Sequence changes in a minibinder against a DUF4377 domain-containing protein

Target, a DUF4377 domain-containing protein from Bacteroidota: MKSINKRFYFAFVCALLFVVTSCESEDTDILFSDLEVFVSGTLSGNPRSDLKVAIYETEEDAINEVNALTFPQFTDSAGYAFFQDLEPGFRYWVRVDTTLIHNINETEQLDEGFNEISMTIL

Starting binder, 66 residues: SITLFGLKVYFYSSNLKETIYLVQERIKELEEEIAEAGGDADPNKIEELIIFRMMLAELKERYANQ

The predicted pose of the binder on its target:
């Protein structure tokens, strides 16, 4: 009686561990990219605060200021703007607005999780 | 569009003469701001002035070559 229970107990525990491991693998499929944008002046290298930053799928959309992927963000006192919940595996176009002009650069292909780009602007 | 220091930037206006006018007016505004600040001028305004002066020279050259 006890030896049969020990065999079933070990088999049950192993099955539970296997199921938990399998469930963990199956639960990792919703992955997003976050993007940190640092903005600095081209000549000075100084961080630039309070600048409007926006993300687009294409250069044309960025130029025309249409179909922004997120709400615009403004750089903080250290020159950073943050974007969340972007789709990984794509390159995006980042637009930073200054007086009379707008600066547009393309990212690398974004990875799942944290990504960063450093933009020097005019 | 203009390229300076390897960076391509876009103006809000596509009209070259209007763009030159707006850049000239911004340069005047920056010069006045910097003069009024004396020794306390914002380094970012000084950088902007240098950049717009370079842009103005390029824009005027394009206008002259039309």
């Amino acid at each position: 009686m006890k030896s049969i229970n020990k065999r079933f107990y070990f088999a049950f525990v192993c099955a539970l561990l296997f199921v938990v491991t399998s469930c963990e693998s199956e639960d990792t499929d919703i992955l997003f990219s976050d993007l940190e944008v640092f903005v600095s002046g081209t000549l000075s290298g100084n961080p630039r605060s309070d600048l409007k930053v926006a993300i687009y799928e294409t250069e044309e959309d960025a130029i025309n200021e249409v179909n922004a992927l997120t709400f615009p963000q403004f750089t903080d006192s250290a020159g950073y703007a943050f974007f969340q919940d972007l789709e990984p595996g794509f390159r995006y176009w980042v637009r930073v607005d200054t007086t009379l002009i707008h600066n547009i650069n393309e990212t690398e292909q974004l990875d799942e999780g944290f990504n960063e780009i450093s933009m020097t602007i005019l | 569009s203009i390229t300076l220091f390897g960076l391509k930037v876009y103006f809000y206006s596509s009209n070259l003469k209007e763009t030159i006018y707006l850049v000239q007016e911004r340069i005047k505004e920056l010069e006045e701001e910097i003069a009024e600040a004396g020794g306390d001028a914002d380094p970012n305004k000084i950088e902007e002035l240098i950049i717009f002066r370079m842009m103005l020279a390029e824009l005027k050259e394009r206008y002259a070559n039309q």

The site centers on target residues 99 to 105, which run from a loop into a strand. Around them lie the loop from Thr42 to Arg48, the terminal Leu122, and a helix carrying Glu59 and Ile63. The binder lays its second strand alongside target His102, while its second helix covers target Leu43, Leu100 and Leu122. All structures and outcomes here are computed predictions, with no experiment behind them. Each variant is compared with the template, meaning the best design so far.

Y10S+E47P+I50M alters both the strand and the second helix. Binder Tyr10 hydrogen-bonds to target Glu59, rests against Ile63, His102 and Ile104, and pairs its backbone with His102. Binder Glu47 hydrogen-bonds to the target loop from Thr42 to Ser44, and Ile50 contacts target Leu43. Predicted affinity is far lower, and no reliable binding arrangement emerges. Serine cannot cover what a ring covers, and proline cannot accept those hydrogen bonds with its side chain, so either could be responsible.

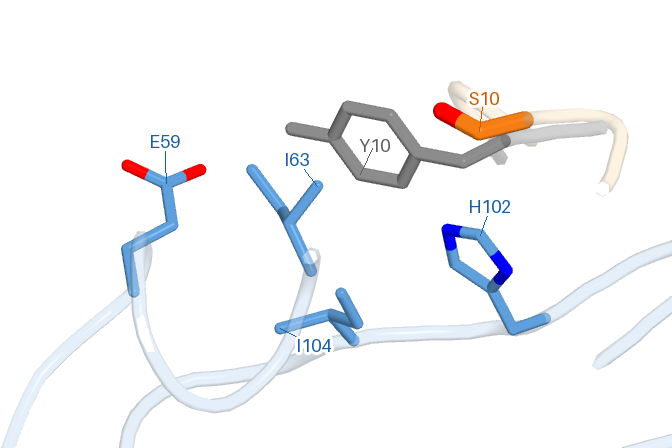
Y10S beside target Glu59, Ile63, His102 and Ile104, with the old side chain gray, the new one orange and target residues blue. The close-ups each come from a single predicted structure, whose polar contacts are dashed; the text counts only contacts that most of the models share.

In Y12M+F52Y, the outgoing Tyr12 forms a backbone hydrogen bond with target Leu100, and Phe52 leans on that same leucine. Predicted affinity barely moves. Met12 keeps the backbone bond and contacts target Leu100 and His102, while Tyr52 reaches Ile101 and bonds to the Leu100 backbone. The added contacts bring no evident benefit, and the template stays.

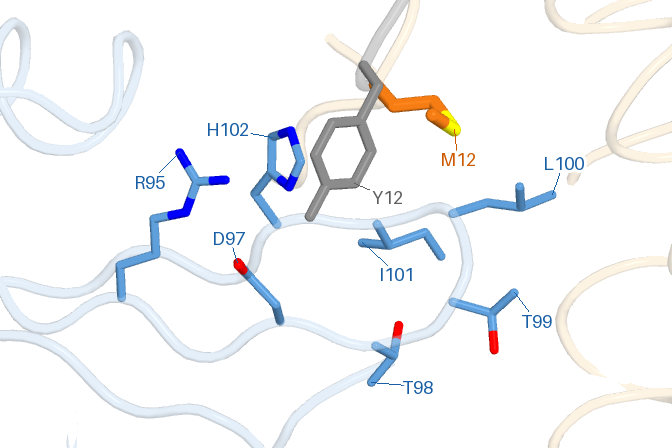
Y12M with target Arg95 and Asp97 through His102.

K8W+Y12H+L22V replaces Lys8, which grazes target Ile104, along with Tyr12 and Leu22, which both meet target Leu100. The modelled interface deteriorates severely, leaving no trustworthy complex to inspect. A bulky tryptophan on the strand or a shorter side chain at 22 might spoil the fit, but the changes cannot be separated.

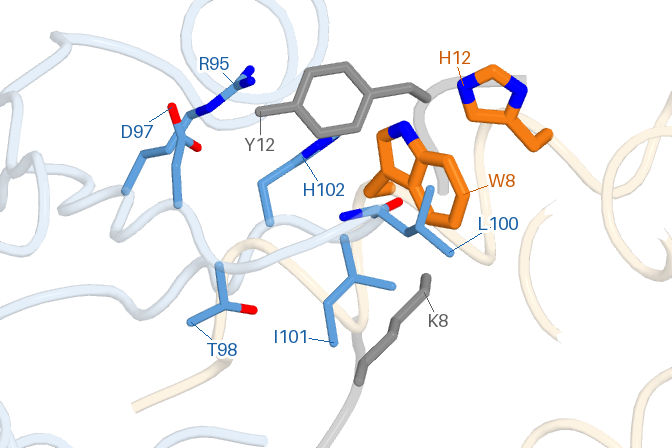
Y12H and K8W, laid onto the template's pose, with target Arg95, Asp97, Thr98, Leu100, Ile101 and His102.

Y10I+E48R exchanges the ring lying on target Ile63, His102 and Ile104, plus a helix glutamate that only brushes target Thr99. The result is a much lower predicted affinity. Ile10 hardly reaches the target and loses the backbone pairing with His102, suggesting that hydrophobicity alone is insufficient here. The binder's new Arg48 bonds to the backbone of target Thr99 and Leu122, but also sits near the target's own Arg48, where repulsion is possible.

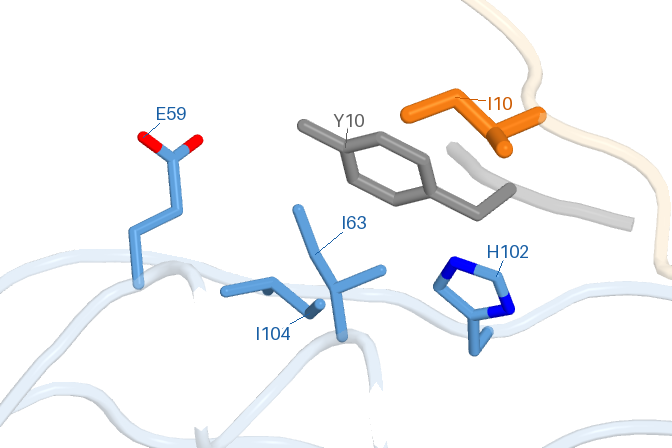
Y10I with target Glu59, Ile63, His102 and Ile104.

D40N changes a binder loop residue with no lasting target contact. The modelled interface is essentially unchanged. Asn40 also stays clear of the target, so this charge seems unimportant, and the template is kept.

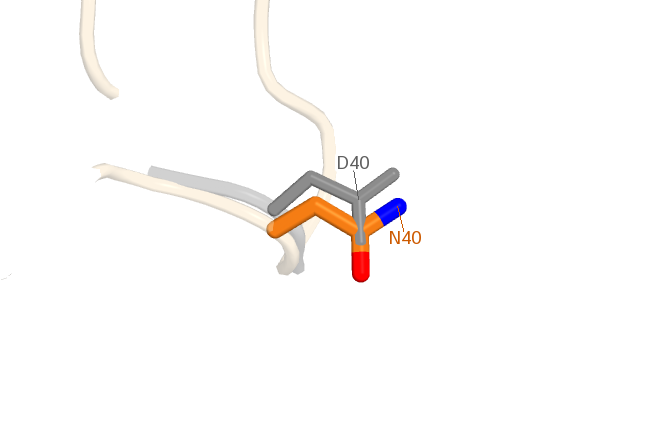
D40N, with no target residue close enough to draw.

L7K+Y10W acts on the second strand, where Leu7 contacts target Thr42 and Leu122, and Tyr10 spans Glu59, Ile63, His102 and Ile104. Predicted affinity is higher, and this variant becomes the template. Lys7 still lies against target Leu122 and adds hydrogen bonds to Asn105 and the Thr120 backbone. Trp10 gives up the Glu59 bond but retains the other contacts and the backbone pairing. Lysine's long stem and polar tip may suit this mixed surface, and the larger ring may cover the isoleucines better, though neither change is tested alone.

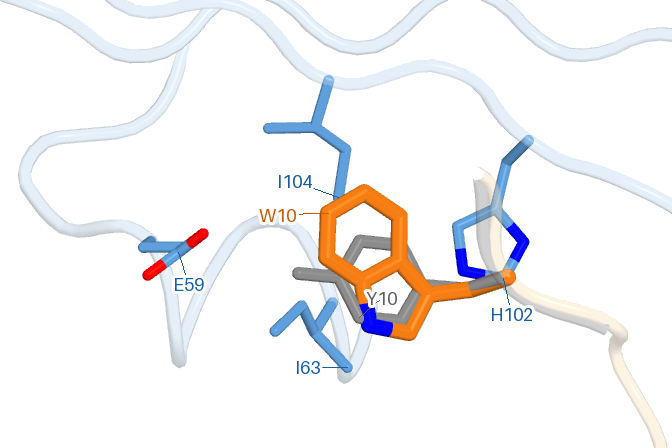
Y10W with target Glu59, Ile63, His102 and Ile104.

E47R+E48K+I50L reworks the second helix. Glu47 hydrogen-bonds to the target's Thr42 to Ser44 loop, while Glu48 and Ile50 only skim target Thr99 and Leu43, respectively. Predicted affinity is about the same, so nothing is carried forward. Arg47 lies on target Leu43 and Ser44 without the hydrogen bonds, Lys48 approaches target Arg48, and Leu50 loses touch. New contacts from binder Phe11, Phe52 and Met55 to the target's 99 to 102 stretch may compensate. Evidently the model can do without the Glu47 bonds in this setting.

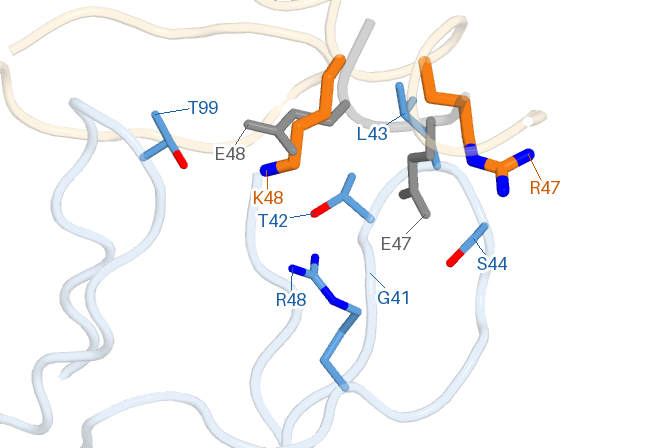
E47R and E48K with target Gly41, Thr42, Leu43, Ser44, Arg48 and Thr99.

E32R reverses a charge on the first helix, at a position without steady target contact. There is no appreciable shift in predicted affinity, and the template stands. Arg32 finds no partner either. The bond from binder Lys7 to target Asn105 disappears at no apparent cost.

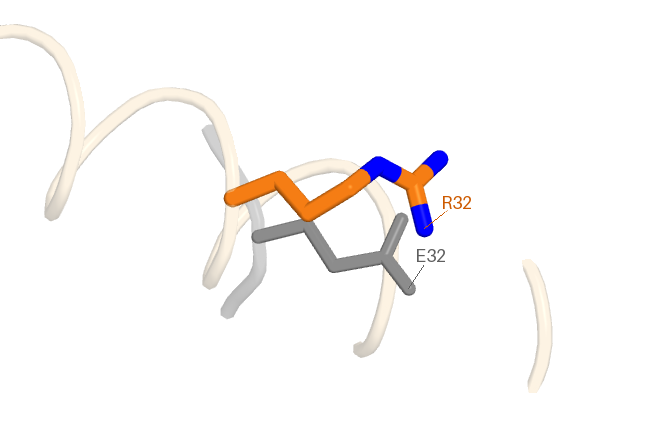
E32R, with no target residue within drawing range.

L4F+W10S+N44S replaces Leu4, in slight contact with target Leu122, Trp10, on target Ile63, His102 and Ile104, and Asn44, against target Arg48. The modelled interface deteriorates sharply. Phe4 settles on Leu122 and binder Ser44 keeps the arginine contact. Ser10 still pairs with target His102 but leaves both isoleucines, which makes the missing ring the likeliest cause. A new salt bridge from binder Lys8 to target Glu59 does not make up the difference.

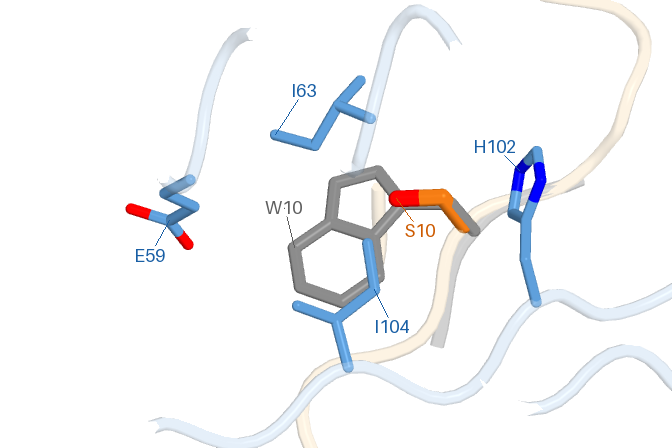
W10S with target Glu59, Ile63, His102 and Ile104.

E25M changes a first-helix glutamate that has no persistent contact with the target. The modelled interface improves, and Met25 joins the template. The methionine makes no steady contact itself, but binder Glu48 and Phe52 now engage target Thr99, and Met55 moves from target Leu122 to Ile101. The effect appears indirect, perhaps through how the helices settle.

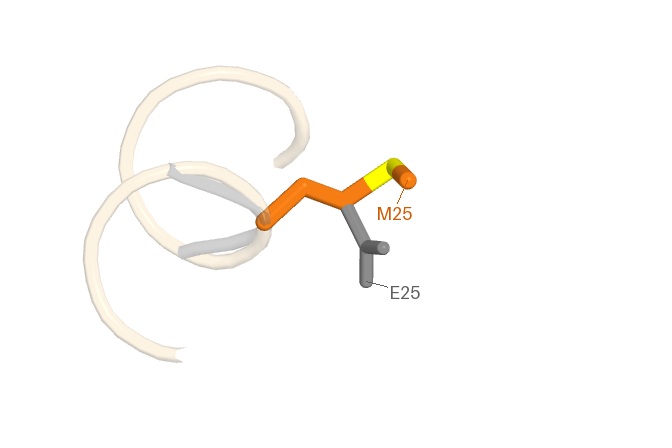
E25M, with no target residue near enough to show.

Y63E replaces a tyrosine near the binder's C-terminus, also away from the target. Predicted affinity is lower. Binder Glu63 touches nothing on the target, yet Glu48 and Phe52 let go of target Thr99, and Val9 leaves target Asn103. The tyrosine may support the binder's own fold, although the contacts cannot establish that.

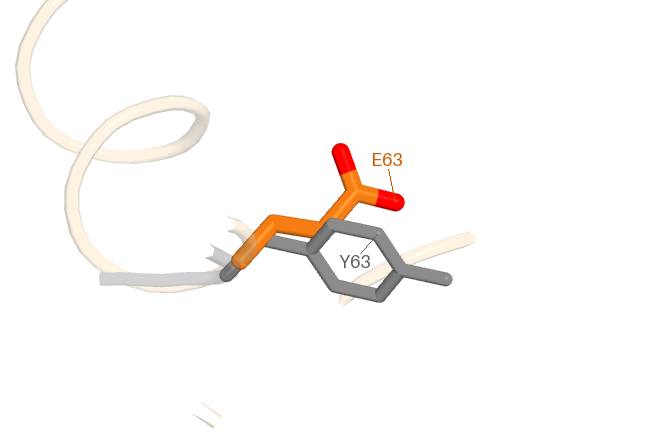
Y63E, with no target residue close enough to draw.

F11L+E48Q+F52L alters Phe11, on target Ile101, Glu48, bonded to target Thr99, and Phe52, on target Thr99 and Leu100. Predicted affinity holds roughly level, and the template is retained. Gln48 preserves the hydrogen bond, so that bond needs no charge. Both leucines touch less than the rings do, but binder Val23 gains contact with target Leu100, possibly offsetting the loss.

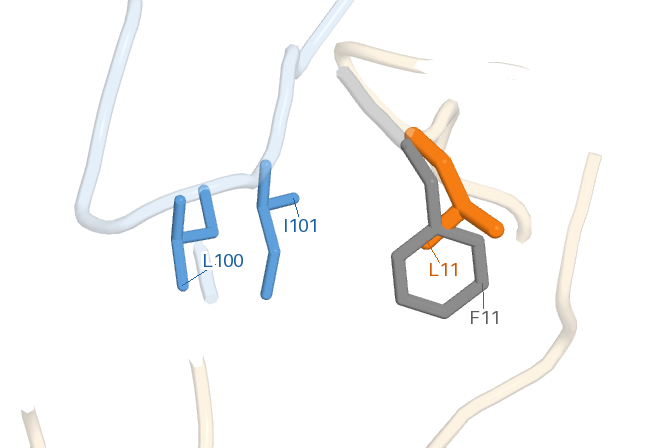
F11L with target Leu100 and Ile101.

In L22V+P43Y+I51V, the original Leu22 contacts target Leu100, Pro43 grazes target Asn46, and Ile51 bridges target Leu43 and Leu122. This combination has lower predicted affinity. Val22 and Tyr43 keep similar contacts, but Val51 no longer reaches Leu43, and binder Phe11 loses target Ile101. Shorter side chains may leave the hydrophobic surface less well filled.

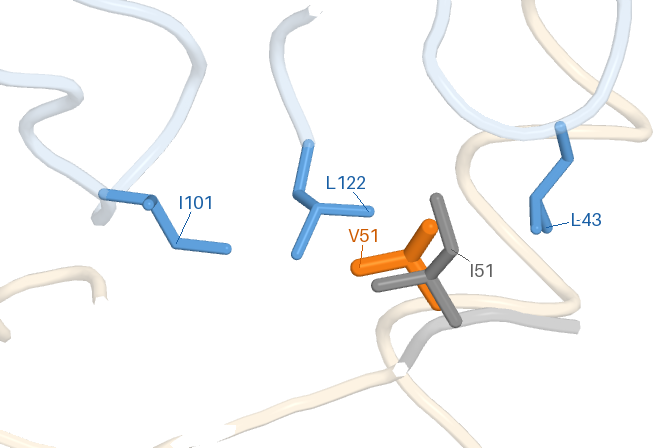
I51V with target Leu43, Ile101 and Leu122.

L4R+L22F+I51V changes Leu4, at the edge of target Leu122, Leu22, on target Leu100, and Ile51, between target Leu43 and Leu122. Here predicted affinity is far lower. All the replacements keep their predecessors' partners, including Val51 this time, so the contacts explain little of the drop. A charge at 4 or a ring at 22 might disturb the binder's internal packing.

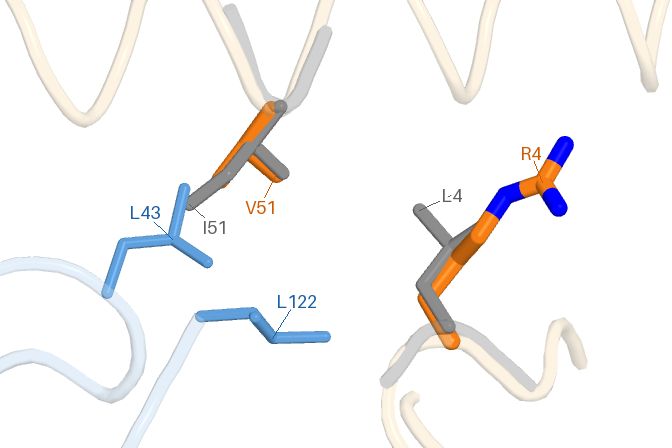
I51V and L4R with target Leu43 and Leu122.

Y12R replaces a loop tyrosine that now both rests on target Leu100 and bonds to its backbone. The modelled interface deteriorates. Arg12 keeps that bond, forms a salt bridge with target Asp97 and bonds to the Thr99 backbone, but it also comes near target Arg95. Repulsion there, together with binder Glu48 and Phe52 losing target Thr99, may outweigh the salt bridge.

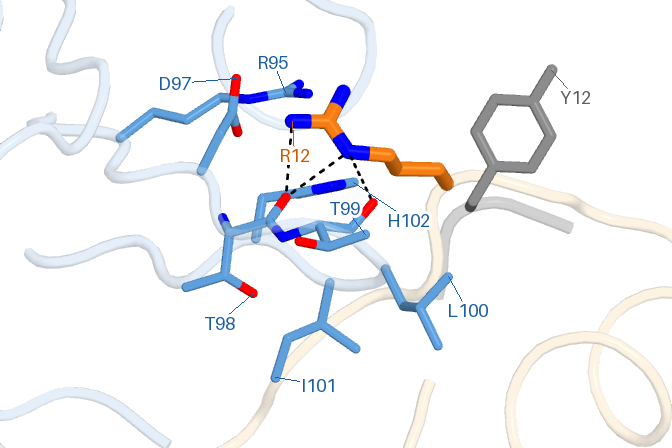
Y12R with target Arg95 and Asp97 through His102.

L22Y+E48F puts rings in place of Leu22, which contacts target Leu100, and Glu48, which bonds to target Thr99. Predicted affinity ends up much lower. Tyr22 scarcely touches Leu100 despite its size, and Phe48 lies against target Arg48 with no side-chain group able to bond to Thr99. Either loss could contribute.

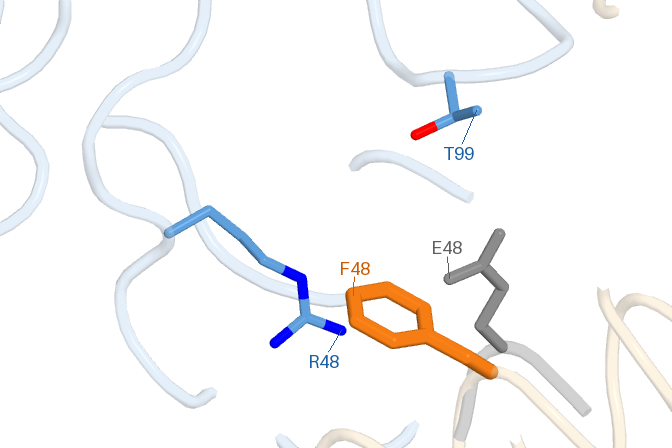
E48F with target Arg48 and Thr99.

L4Y+F5H+E47K changes Leu4, which brushes target Leu122, Phe5, which covers target Leu43, and Glu47, bonded to the loop around that leucine. The modelled interface deteriorates drastically, with no dependable placement of the binder. Since arginine at 47 is tolerated in another combination, positive charge alone is a weak explanation. More polar residues at 4 and 5 may also matter.

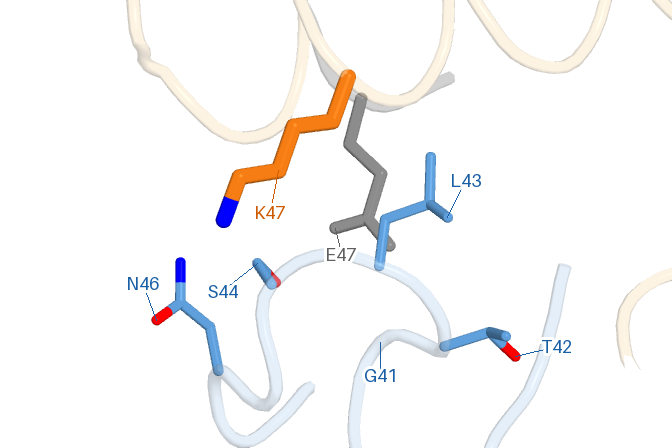
E47K, laid onto the template's pose, with target Gly41, Thr42, Leu43, Ser44 and Asn46.

I50L swaps isomers at a position that, in this template, sits against target Leu43. Predicted affinity is lower. Leu50 makes no steady contact, suggesting that isoleucine's branching fits better. The same change appears in the neutral E47R+E48K+I50L, but Ile50 has little contact to lose in that earlier template.

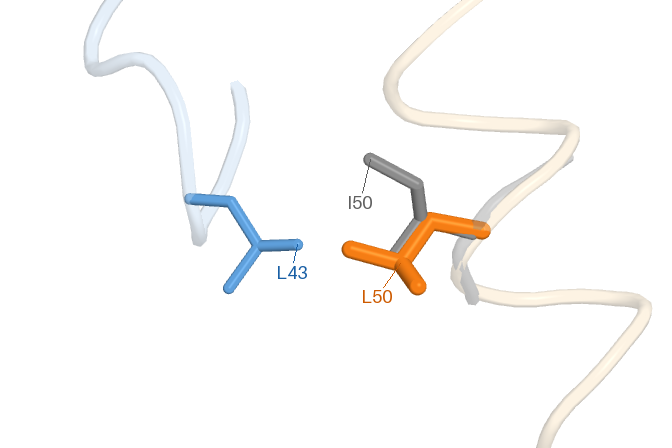
I50L with target Leu43.

Y12D+E32R+E58I replaces Tyr12, on target Leu100, and two helix glutamates without steady target contact. Predicted affinity is higher, and all three changes enter the template. Asp12 trades Leu100 for contact and a hydrogen bond with target His102, and its negative charge may suit nearby target Arg95. Arg32 and Ile58 remain off the interface, while binder Leu4 gains a firmer contact with target Leu122 and Phe52 reaches target Ile101. Asp12 is a plausible contributor, especially as E32R alone is neutral earlier, but its effect is not isolated.

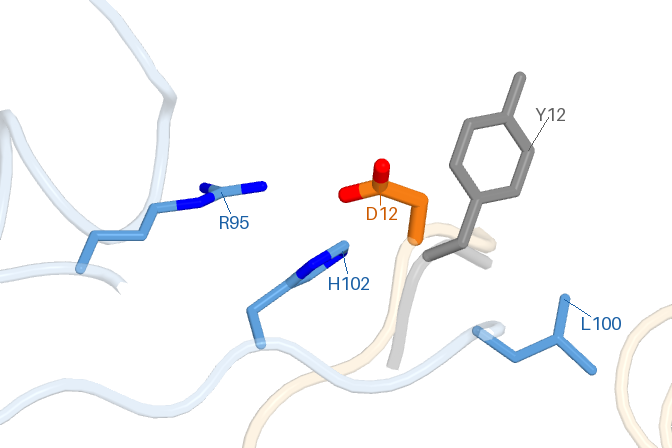
Y12D with target Arg95, Leu100 and His102.

That variant, L7K+Y10W+Y12D+E25M+E32R+E58I relative to the start, is the best overall. Its predicted affinity is far higher than the starting binder's, and its interface is modelled with confidence.

Final binder: SITLFGKKVWFDSSNLKETIYLVQMRIKELEREIAEAGGDADPNKIEELIIFRMMLAILKERYANQ

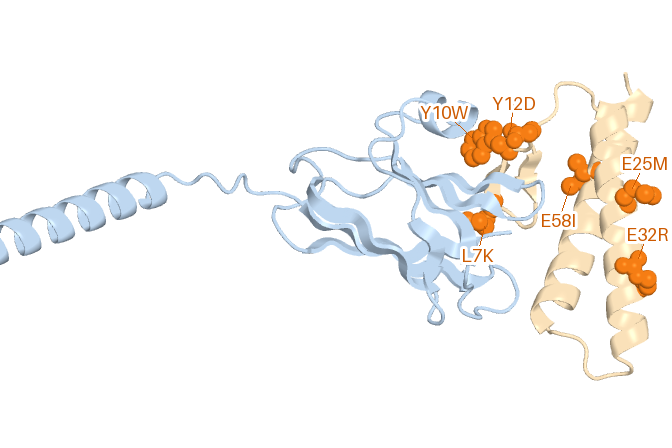
The whole final complex, target pale blue and binder pale orange, with side chains that differ from the start as orange spheres.

For this target, the predictions favor a binder strand paired with His102, carrying a large aromatic residue at position 10 over target Ile63 and Ile104. Every variant with serine or isoleucine there fares far worse, though each includes other changes. On either side, the favored design has lysine at 7, reaching target Thr120, and aspartate at 12, bonding to target His102.

The predictions also favor close hydrophobic cover: binder Phe5, Ile50 and Ile51 on target Leu43, Leu4, Val9 and Ile51 on target Leu122, and Leu22, Phe52 and Met55 around target Leu100 and Ile101. Position 48 suits a hydrogen-bonding partner for target Thr99, either glutamate or glutamine. Glu47 fits the target's Thr42 to Ser44 loop, although it is not indispensable. Away from the interface, methionine is preferred to glutamate at 25, and tyrosine to glutamate at 63.

The modelled results argue against arginine at 12 and leucine at 50. More tentatively, because the evidence comes from combined changes, they discourage replacing Leu4 or Leu22, shortening Ile51, or putting phenylalanine at 48.